# Substitutions in a nanobody against a DNA-packaging protein

Target sequence: MDNLSRLKLRTGEPDEAILEDCLESAKSAILARRYPYGEWPDELESRYLDLQFRCAMDLYNRIGAEGELSHSENGISRSYESSWISESLLQEVTPIAKVVT

Starting nanobody: QVQLVESGGGLVQTGGSLRLSCAASGRTSGIFAMGWFRQAPGKEREFVSSIYFVSKRTFYANSVKGRFTISRDNAKNTVYLQMNSLKAEDTAVYYCAAAPFLYPNPDDEEYYNYWGQGTQVTVSS

Backbone model:
Amino acid sequence: MDNLSRLKLRTGEPDEAILEDCLESAKSAILARRYPYGEWPDELESRYLDLQFRCAMDLYNRIGAEGELSHSENGISRSYESSWISESLLQEVTPIAKVVT
Amino acid sequence: QVQLVESGGGLVQTGGSLRLSCAASGRTSGIFAMGWFRQAPGKEREFVSSIYFVSKRTFYANSVKGRFTISRDNAKNTVYLQMNSLKAEDTAVYYCAAAPFLYPNPDDEEYYNYWGQGTQVTVSS
């Protein structure tokens, strides 16, 4: 079962565009962790597809809750790069080592 | 590292039209969304419009709905803002911005990590 179908079943979300956005953002967060020093490939490695689903679920749930929490947010520095995905999930990614010249 | 370069600003009469462009370069594969903000002299920067790259969902400030249209050229990593029926209150510096991830509020500038230098739009009567 593909990740979009898994998300539809688990969330009951009627708008597939929202789920597609969660999957794309989750993919980007994984790739950013996987390739910290290089360009990203177009496709996520198959071993991270299940992680992508779990990250997308986490993001979906946080986006709903963040609507309530954003009223308490601050003028934090633009260097903030959070993907709104739990660090414990992103720690499952093994970063590729930096290429030294 | 993403660089954004705006173009298309200028002087136009009330009721006129202008088309802004924003070209993204660098590490563009990591862009989730791009949008436009504007700042008039003495005012806070405000949201204008944004577009999500995969779903193509678009968002507009109420003050510009029906007059402005955001679009994207996937082949060029370029986003456009077509501005029609321009009013004096649209006079501002328009900034292109890009976000790497889905955030709760597409109209909140703190979630956009990359910014262009801005382009001046002046609407005269």
């Amino acid at each position: 079962m593909d990740n979009l179908s898994r998300l539809k079943l688990r969330t009951g979300e009627p708008d597939e565009a929202i789920l597609e956005d969660c999957l794309e953002s989750a993919k980007s967060a994984i790739l950013a962790r996987r390739y910290p020093y290089g360009e990203w490939p177009d496709e996520l490695e198959s071993r991270y597809l299940d992680l992508q689903f779990r990250c997308a679920m986490d993001l979906y749930n946080r986006i709903g809750a963040e609507g309530e929490l954003s009223h308490s947010e601050n003028g934090i520095s633009r260097s903030y790069e959070s993907s709104w995905i739990s660090e414990s999930l992103l720690q499952e990614v093994t970063p590729i080592a930096k290429v030294v010249t | 590292q993403v660089q954004l370069v705006e173009s298309g600003g200028g002087l136009v009469q009330t009721g006129g039209s202008l088309r802004l462009s924003c070209a993204a370069s660098g590490r563009t594969s990591g862009i989730f969304a791009m949008g436009w903000f504007r700042q008039a002299p003495g005012k806070e920067r405000e949201f204008v419009s944004s577009i999500y790259f995969v779903s193509k969902r678009t968002f507009y400030a109420n003050s510009v709905k029906g007059r402005f249209t955001i679009s994207r050229d996937n082949a060029k990593n370029t986003v456009y803002l077509q501005m029609n029926s321009l009013k004096a209150e649209d006079t501002a510096v328009y900034y292109c911005a890009a976000a790497p991830f889905l955030y709760p509020n597409p109209d909140d500038e703190e979630y956009y990590n990359y910014w262009g230098q801005g382009t001046q739009v002046t609407v005269s009567s």

The site on the DNA-packaging protein is largely helical. The nanobody's CDR1 and CDR2 loops gather around target A17, D21 and E24, with CDR1 also reaching target W40. CDR3 covers a stretch that includes target L59, I63 and W84.

All structures and binding effects described here are computed predictions, not measurements. Numbering is sequential along each chain, with no antibody scheme. Each variant is compared with the parent, the best design up to that point.

## 1. R27W/S55L

Could you advise me whether R27W/S55L weakens or strengthens the predicted grip on the target?

Result: Weakens it greatly, and no reliable pose emerges. In the parent, binder R27 lies against target W40, while binder S55 touches target A17 and hydrogen-bonds to D21. Leucine cannot make that side-chain bond, though either substitution could be responsible.

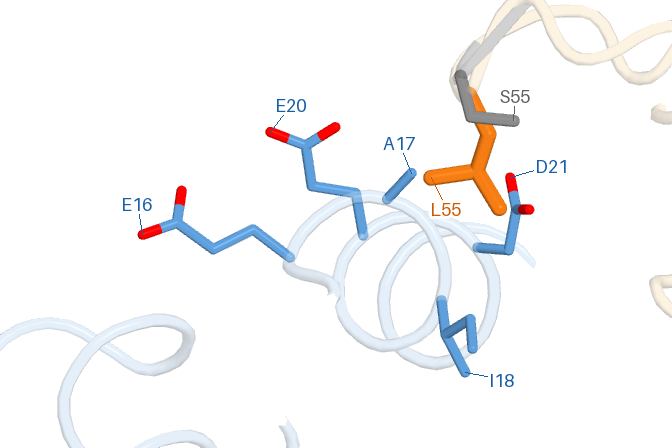
S55L is overlaid on the parent's pose near target A17 and D21, with the old side chain gray, the new one orange and target residues blue. Dashes in these pictures mark polar contacts in a single prediction; the text counts only contacts that most of the models share.

## 2. S55R/Y103I

Can you tell me whether predicted binding gets worse or better with S55R/Y103I?

Result: Much worse, with no trustworthy placement. Arginine could pair with target D21 but may be too long for the serine's spot. Isoleucine also gives up binder Y103's hydrogen bond to the target S82 backbone.

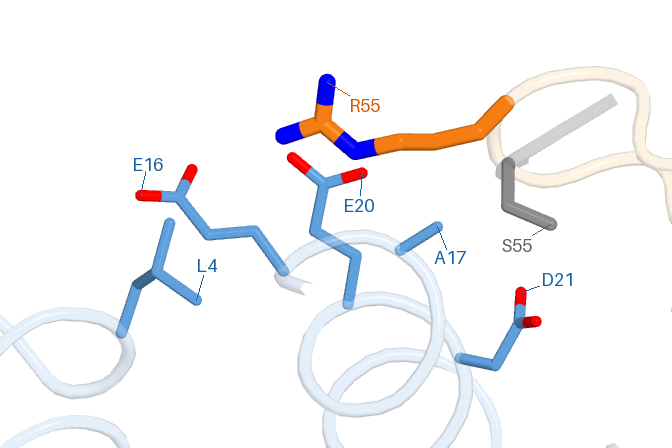
S55R is overlaid on the parent's pose near target A17 and D21.

## 3. S55F/Y103V

Does S55F/Y103V improve predicted binding?

Result: No, it makes it far worse, and the pose is again uncertain. Leucine, arginine and phenylalanine all outsize serine, suggesting limited room at binder position 55, although each comes with a second substitution.

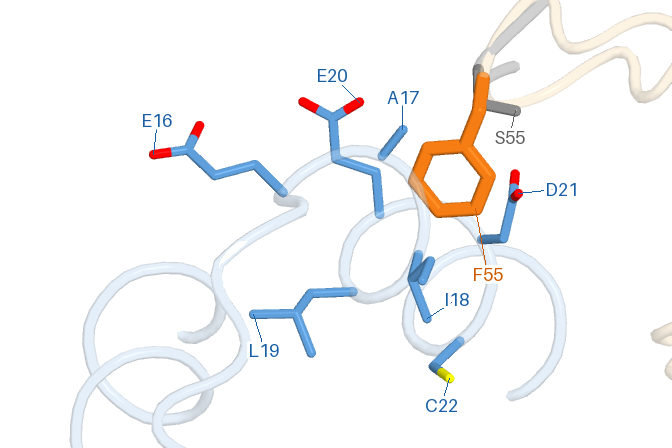
S55F is overlaid on the parent's pose beside target A17, E20 and D21.

## 4. P100L/Y103P

Does P100L/Y103P weaken or strengthen the modelled grip?

Result: Strengthens it, and this variant becomes the parent. Neither new residue holds a steady target contact. Binder Y103's bond to target S82 and packing on W84 disappear, and binder P104 leaves target I63. The contacts do not explain the gain; moving a proline may favor a useful CDR3 shape. The tyrosine appears dispensable here, which casts more suspicion on the earlier S55 substitutions.

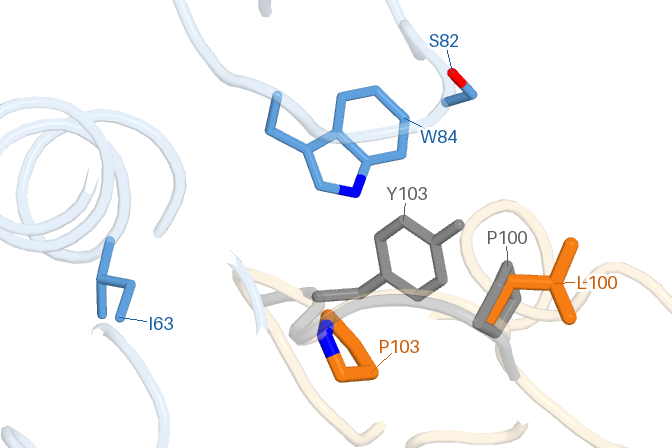
Y103P and P100L are shown with target I63, S82 and W84.

## 5. Y52V/L102Y

Is binding expected to get worse or better with Y52V/L102Y?

Result: Far worse, without a dependable pose. In the parent, binder Y52 rests on target D21. Binder L102 nestles among target D21, C22, L59 and I63, and its backbone hydrogen-bonds to S25. Tyrosine may crowd this partly hydrophobic patch, while valine may fall short of D21.

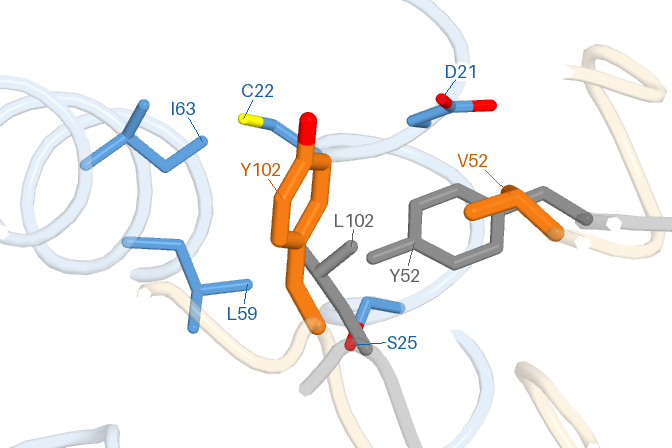
L102Y and Y52V are shown with target D21, C22, S25, L59 and I63.

## 6. Y52S/P104N

Does Y52S/P104N improve modelled binding?

Result: No, it is much worse, and the binder cannot be placed with confidence. Serine removes the ring that covers target D21. Asparagine replaces a rigid proline lying against target E66 and W84, possibly loosening CDR3.

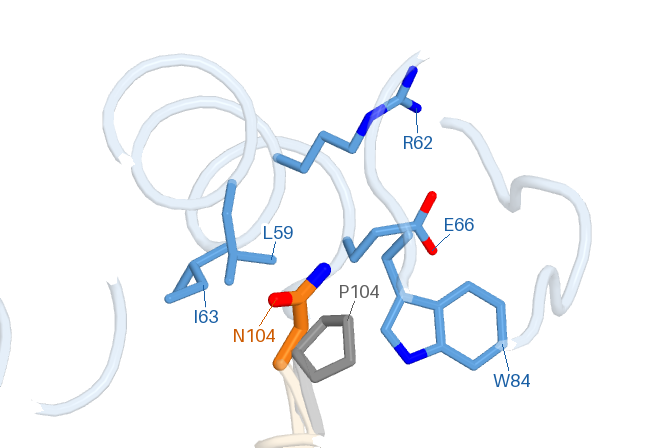
P104N is overlaid on the parent's pose near target E66 and W84.

## 7. Y52R/Y111K

Would Y52R/Y111K weaken or strengthen the predicted grip?

Result: Weakens it sharply, leaving no credible pose. Two aromatic contacts are given up, binder Y52 on target D21 and binder Y111 on target W84. A positive charge near the acidic D21 is evidently not enough in this pairing.

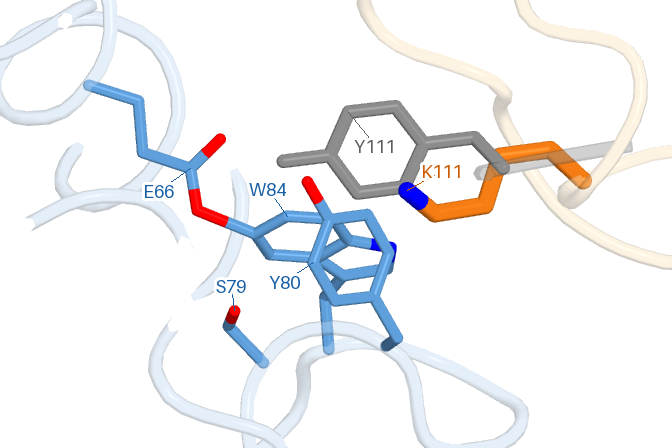
Y111K is shown with target S79, Y80 and W84.

## 8. F32L/Y111H

Does computed binding get worse or better with F32L/Y111H?

Result: Much worse. Binder F32 spans target D21, E24 and S25, whereas leucine reaches only the last two. Histidine keeps the contact with target W84, but binder L102 loses target I63. Thinner packing may account for the drop.

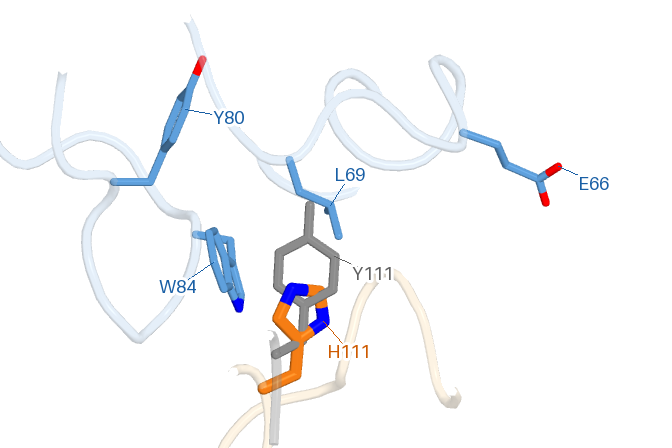
Y111H is shown near target Y80 and W84.

## 9. F32L/N105D

Does F32L/N105D improve predicted binding?

Result: No, it makes it worse. Leucine again misses target D21, and binder position 105 trades a glancing contact with target E66 for one with S70. The pose shifts, breaking binder R57's salt bridge to target D21. New packing on target A17, I18 and L69 apparently fails to compensate.

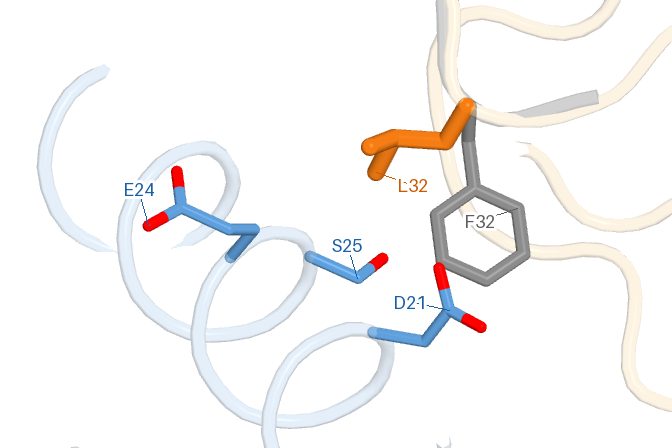
F32L is shown by target D21, E24 and S25, with the parent overlaid on the new pose.

## 10. F32L/P104L

Is F32L/P104L expected to weaken or strengthen the grip?

Result: Weakens it greatly. Binder L32 once more lacks the target D21 contact. Binder L104 keeps target W84 and exchanges E66 for I63, but binder L102 loses both target C22 and I63. The new leucine may be displacing its neighbor.

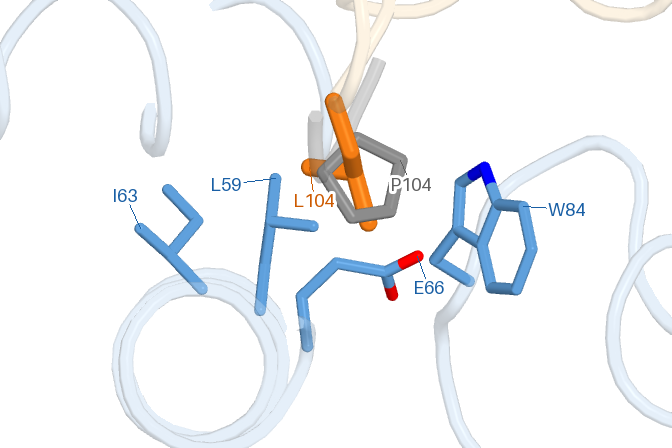
P104L is shown with target L59, I63, E66 and W84.

## 11. Y52P/R57H

Can you tell me whether modelled binding gets worse or better with Y52P/R57H?

Result: Far worse, with the pose unresolved. The parent's R57 lies along target A17 and I18 and forms a salt bridge with D21. Histidine, shorter and mostly neutral, is a poor stand-in, and proline removes the Y52 ring from the same aspartate.

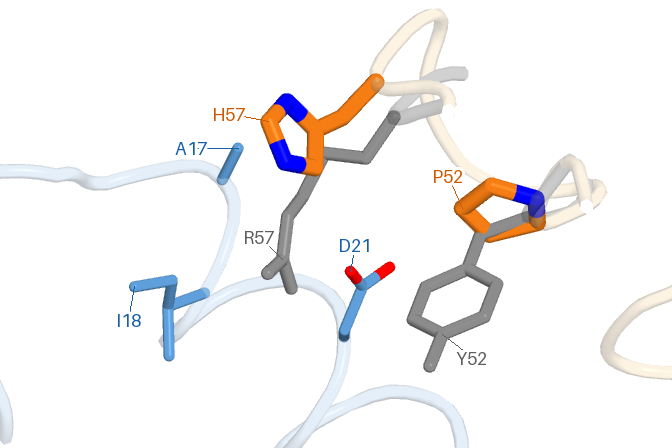
R57H and Y52P are overlaid on the parent's pose by target A17, I18 and D21.

## 12. F32S/D108S

Does F32S/D108S improve computed binding?

Result: No, it is much worse. Binder S32 only grazes target S25, and binder S108 brushes target H71 where aspartate had no steady contact. The pose moves, and despite new hydrogen bonds to target G38 and D21, binder R57 loses its salt bridge and F101 leaves target S28. Phenylalanine at binder position 32 may help seat the nanobody.

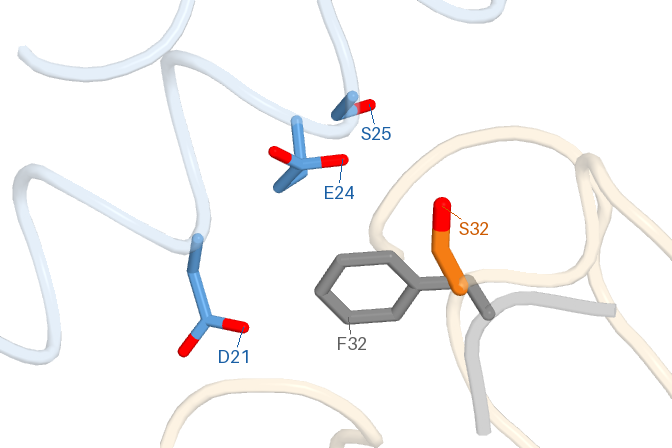
F32S is shown with target D21, E24 and S25.

## 13. V54A/A99L

Could you advise me whether V54A/A99L weakens or strengthens the predicted grip?

Result: Strengthens it, and both substitutions pass into the parent. Binder A54 touches target E24 just as valine did, and position 99 has no steady target contact before or after. The contacts leave the gain unexplained; alanine may fit more easily, or leucine may support CDR3 from within.

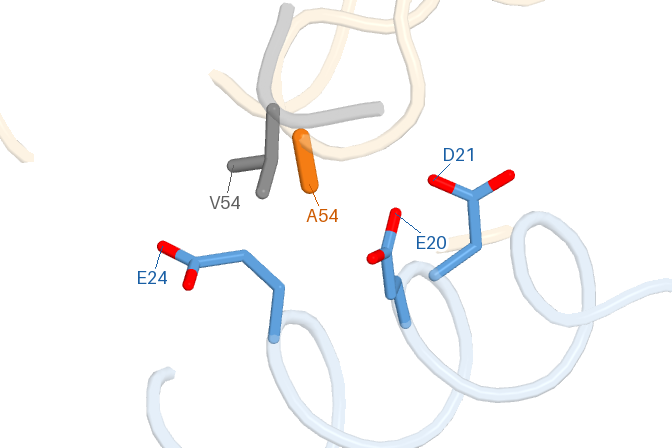
V54A is shown with target E20, D21 and E24.

## 14. G30S/N113A

Does predicted binding get worse or better with G30S/N113A?

Result: Better, making this the new parent. Binder S30 packs against target W40, which glycine only skimmed. Binder A113 settles on target Y80, where asparagine by now only brushed Y80 and E81, and binder E110 gains contact with target S79. Small side chains may suit these aromatic surfaces, though their separate contributions are unknown.

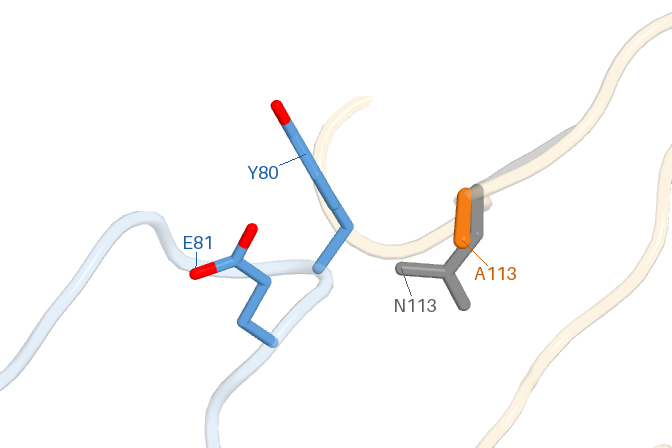
N113A is shown beside target Y80 and E81.

## 15. R27K/L102I

Does R27K/L102I improve modelled binding?

Result: No, it makes it worse. Lysine rests on target W40 but lacks the hydrogen bond that binder R27 now makes to the target G38 backbone. Isoleucine keeps target D21, I63 and the backbone bond to S25, yet misses C22 and L59. Its branching closer to the backbone may limit its reach.

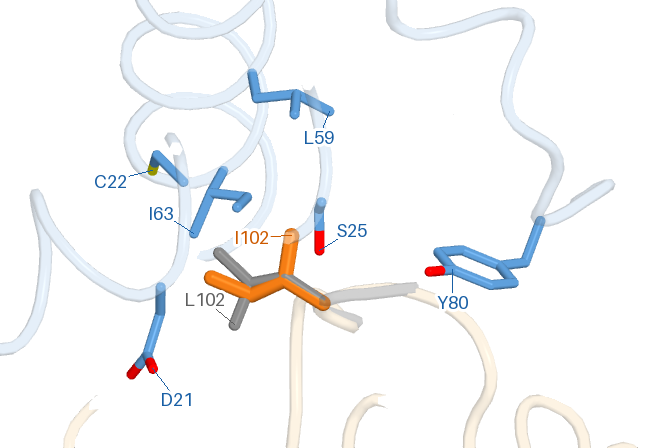
L102I is shown among target D21, C22, S25, L59 and I63.

## 16. Y52D/L102N

Would Y52D/L102N weaken or strengthen the computed grip?

Result: Weakens it severely, and no convincing pose remains. Aspartate would put a negative charge beside target D21, and asparagine a polar amide against target L59 and I63. Either could be costly.

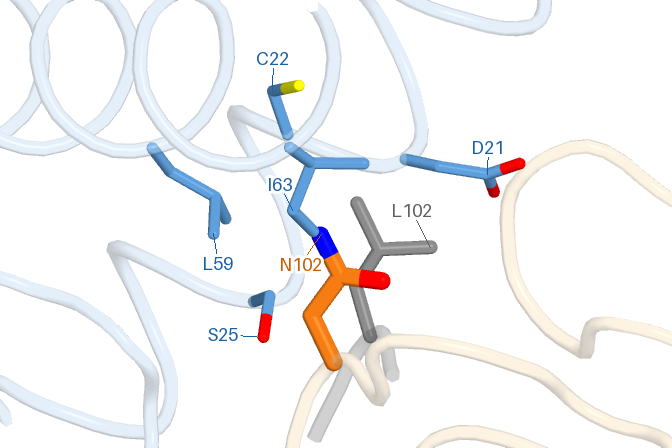
L102N is overlaid on the parent's pose near target C22, L59 and I63.

## 17. P103Y/P104L

Is binding predicted to get worse or better with P103Y/P104L?

Result: Much worse, despite added contacts. Binder P103 only skims the target, whereas tyrosine hydrogen-bonds to the backbone of target E81 and S82 and packs on E81 and W84. Binder L104 adds target E66 and G67 to its W84 contact. However, binder E110 and Y111 both leave target S79, and removing two prolines may cost CDR3 its preferred shape.

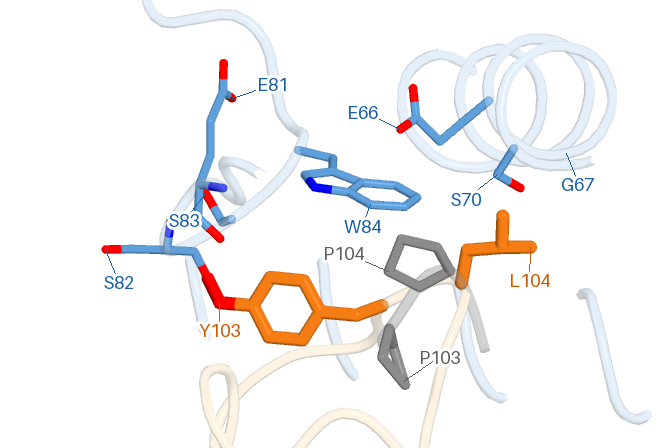
P104L and P103Y are shown with target E66, G67, E81, S82 and W84.

## 18. Y52M/L102S

Does Y52M/L102S improve predicted binding?

Result: No, it is far worse, with no reliable pose. Methionine lacks the flat ring that lay on target D21, and serine is probably too small and polar to cover target C22, L59 and I63.

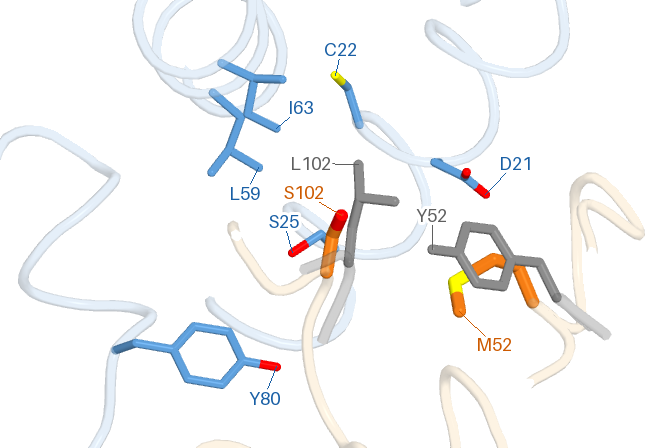
L102S and Y52M are shown with target D21, C22, L59 and I63.

## The best design

Variant 14 is the overall best, carrying G30S/V54A/A99L/P100L/Y103P/N113A. It is predicted to bind far better than the starting nanobody, with a confidently modelled interface.

Its sequence: QVQLVESGGGLVQTGGSLRLSCAASGRTSSIFAMGWFRQAPGKEREFVSSIYFASKRTFYANSVKGRFTISRDNAKNTVYLQMNSLKAEDTAVYYCAALLFLPPNPDDEEYYAYWGQGTQVTVSS

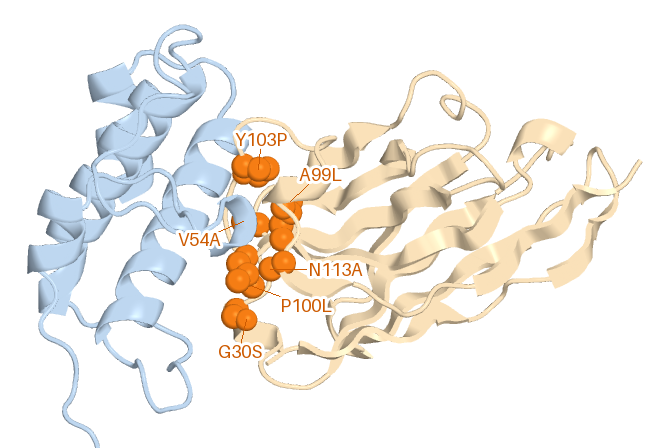
The whole final complex shows the target in pale blue, the binder in pale orange and the side chains that differ from the start as orange spheres.

## What does this target want from a binder?

Every substitution comes paired, so individual preferences are inferences. The predictions favor surrounding target D21 with aromatic rings at binder positions 32 and 52, a small hydrogen-bonding serine at 55 and a salt-bridging arginine at 57.

In CDR3, they favor leucine at 102 against target C22, L59 and I63, with P104 and Y111 on target W84. Binder F101, never varied, covers target S28, A29 and E81 to S83. Prolines at 103 and 104 and leucines at 99 and 100 belong to the preferred loop, perhaps shaping it.

Elsewhere, small binder residues fare well: S30 on target W40, A54 on target E24 and A113 on target Y80. Binder R27 adds a bond to the target G38 backbone.

The predictions argue against enlarging binder S55, shrinking F32, or replacing Y52, L102 or P104, and extra contacts can come with weaker predicted binding when existing ones are lost.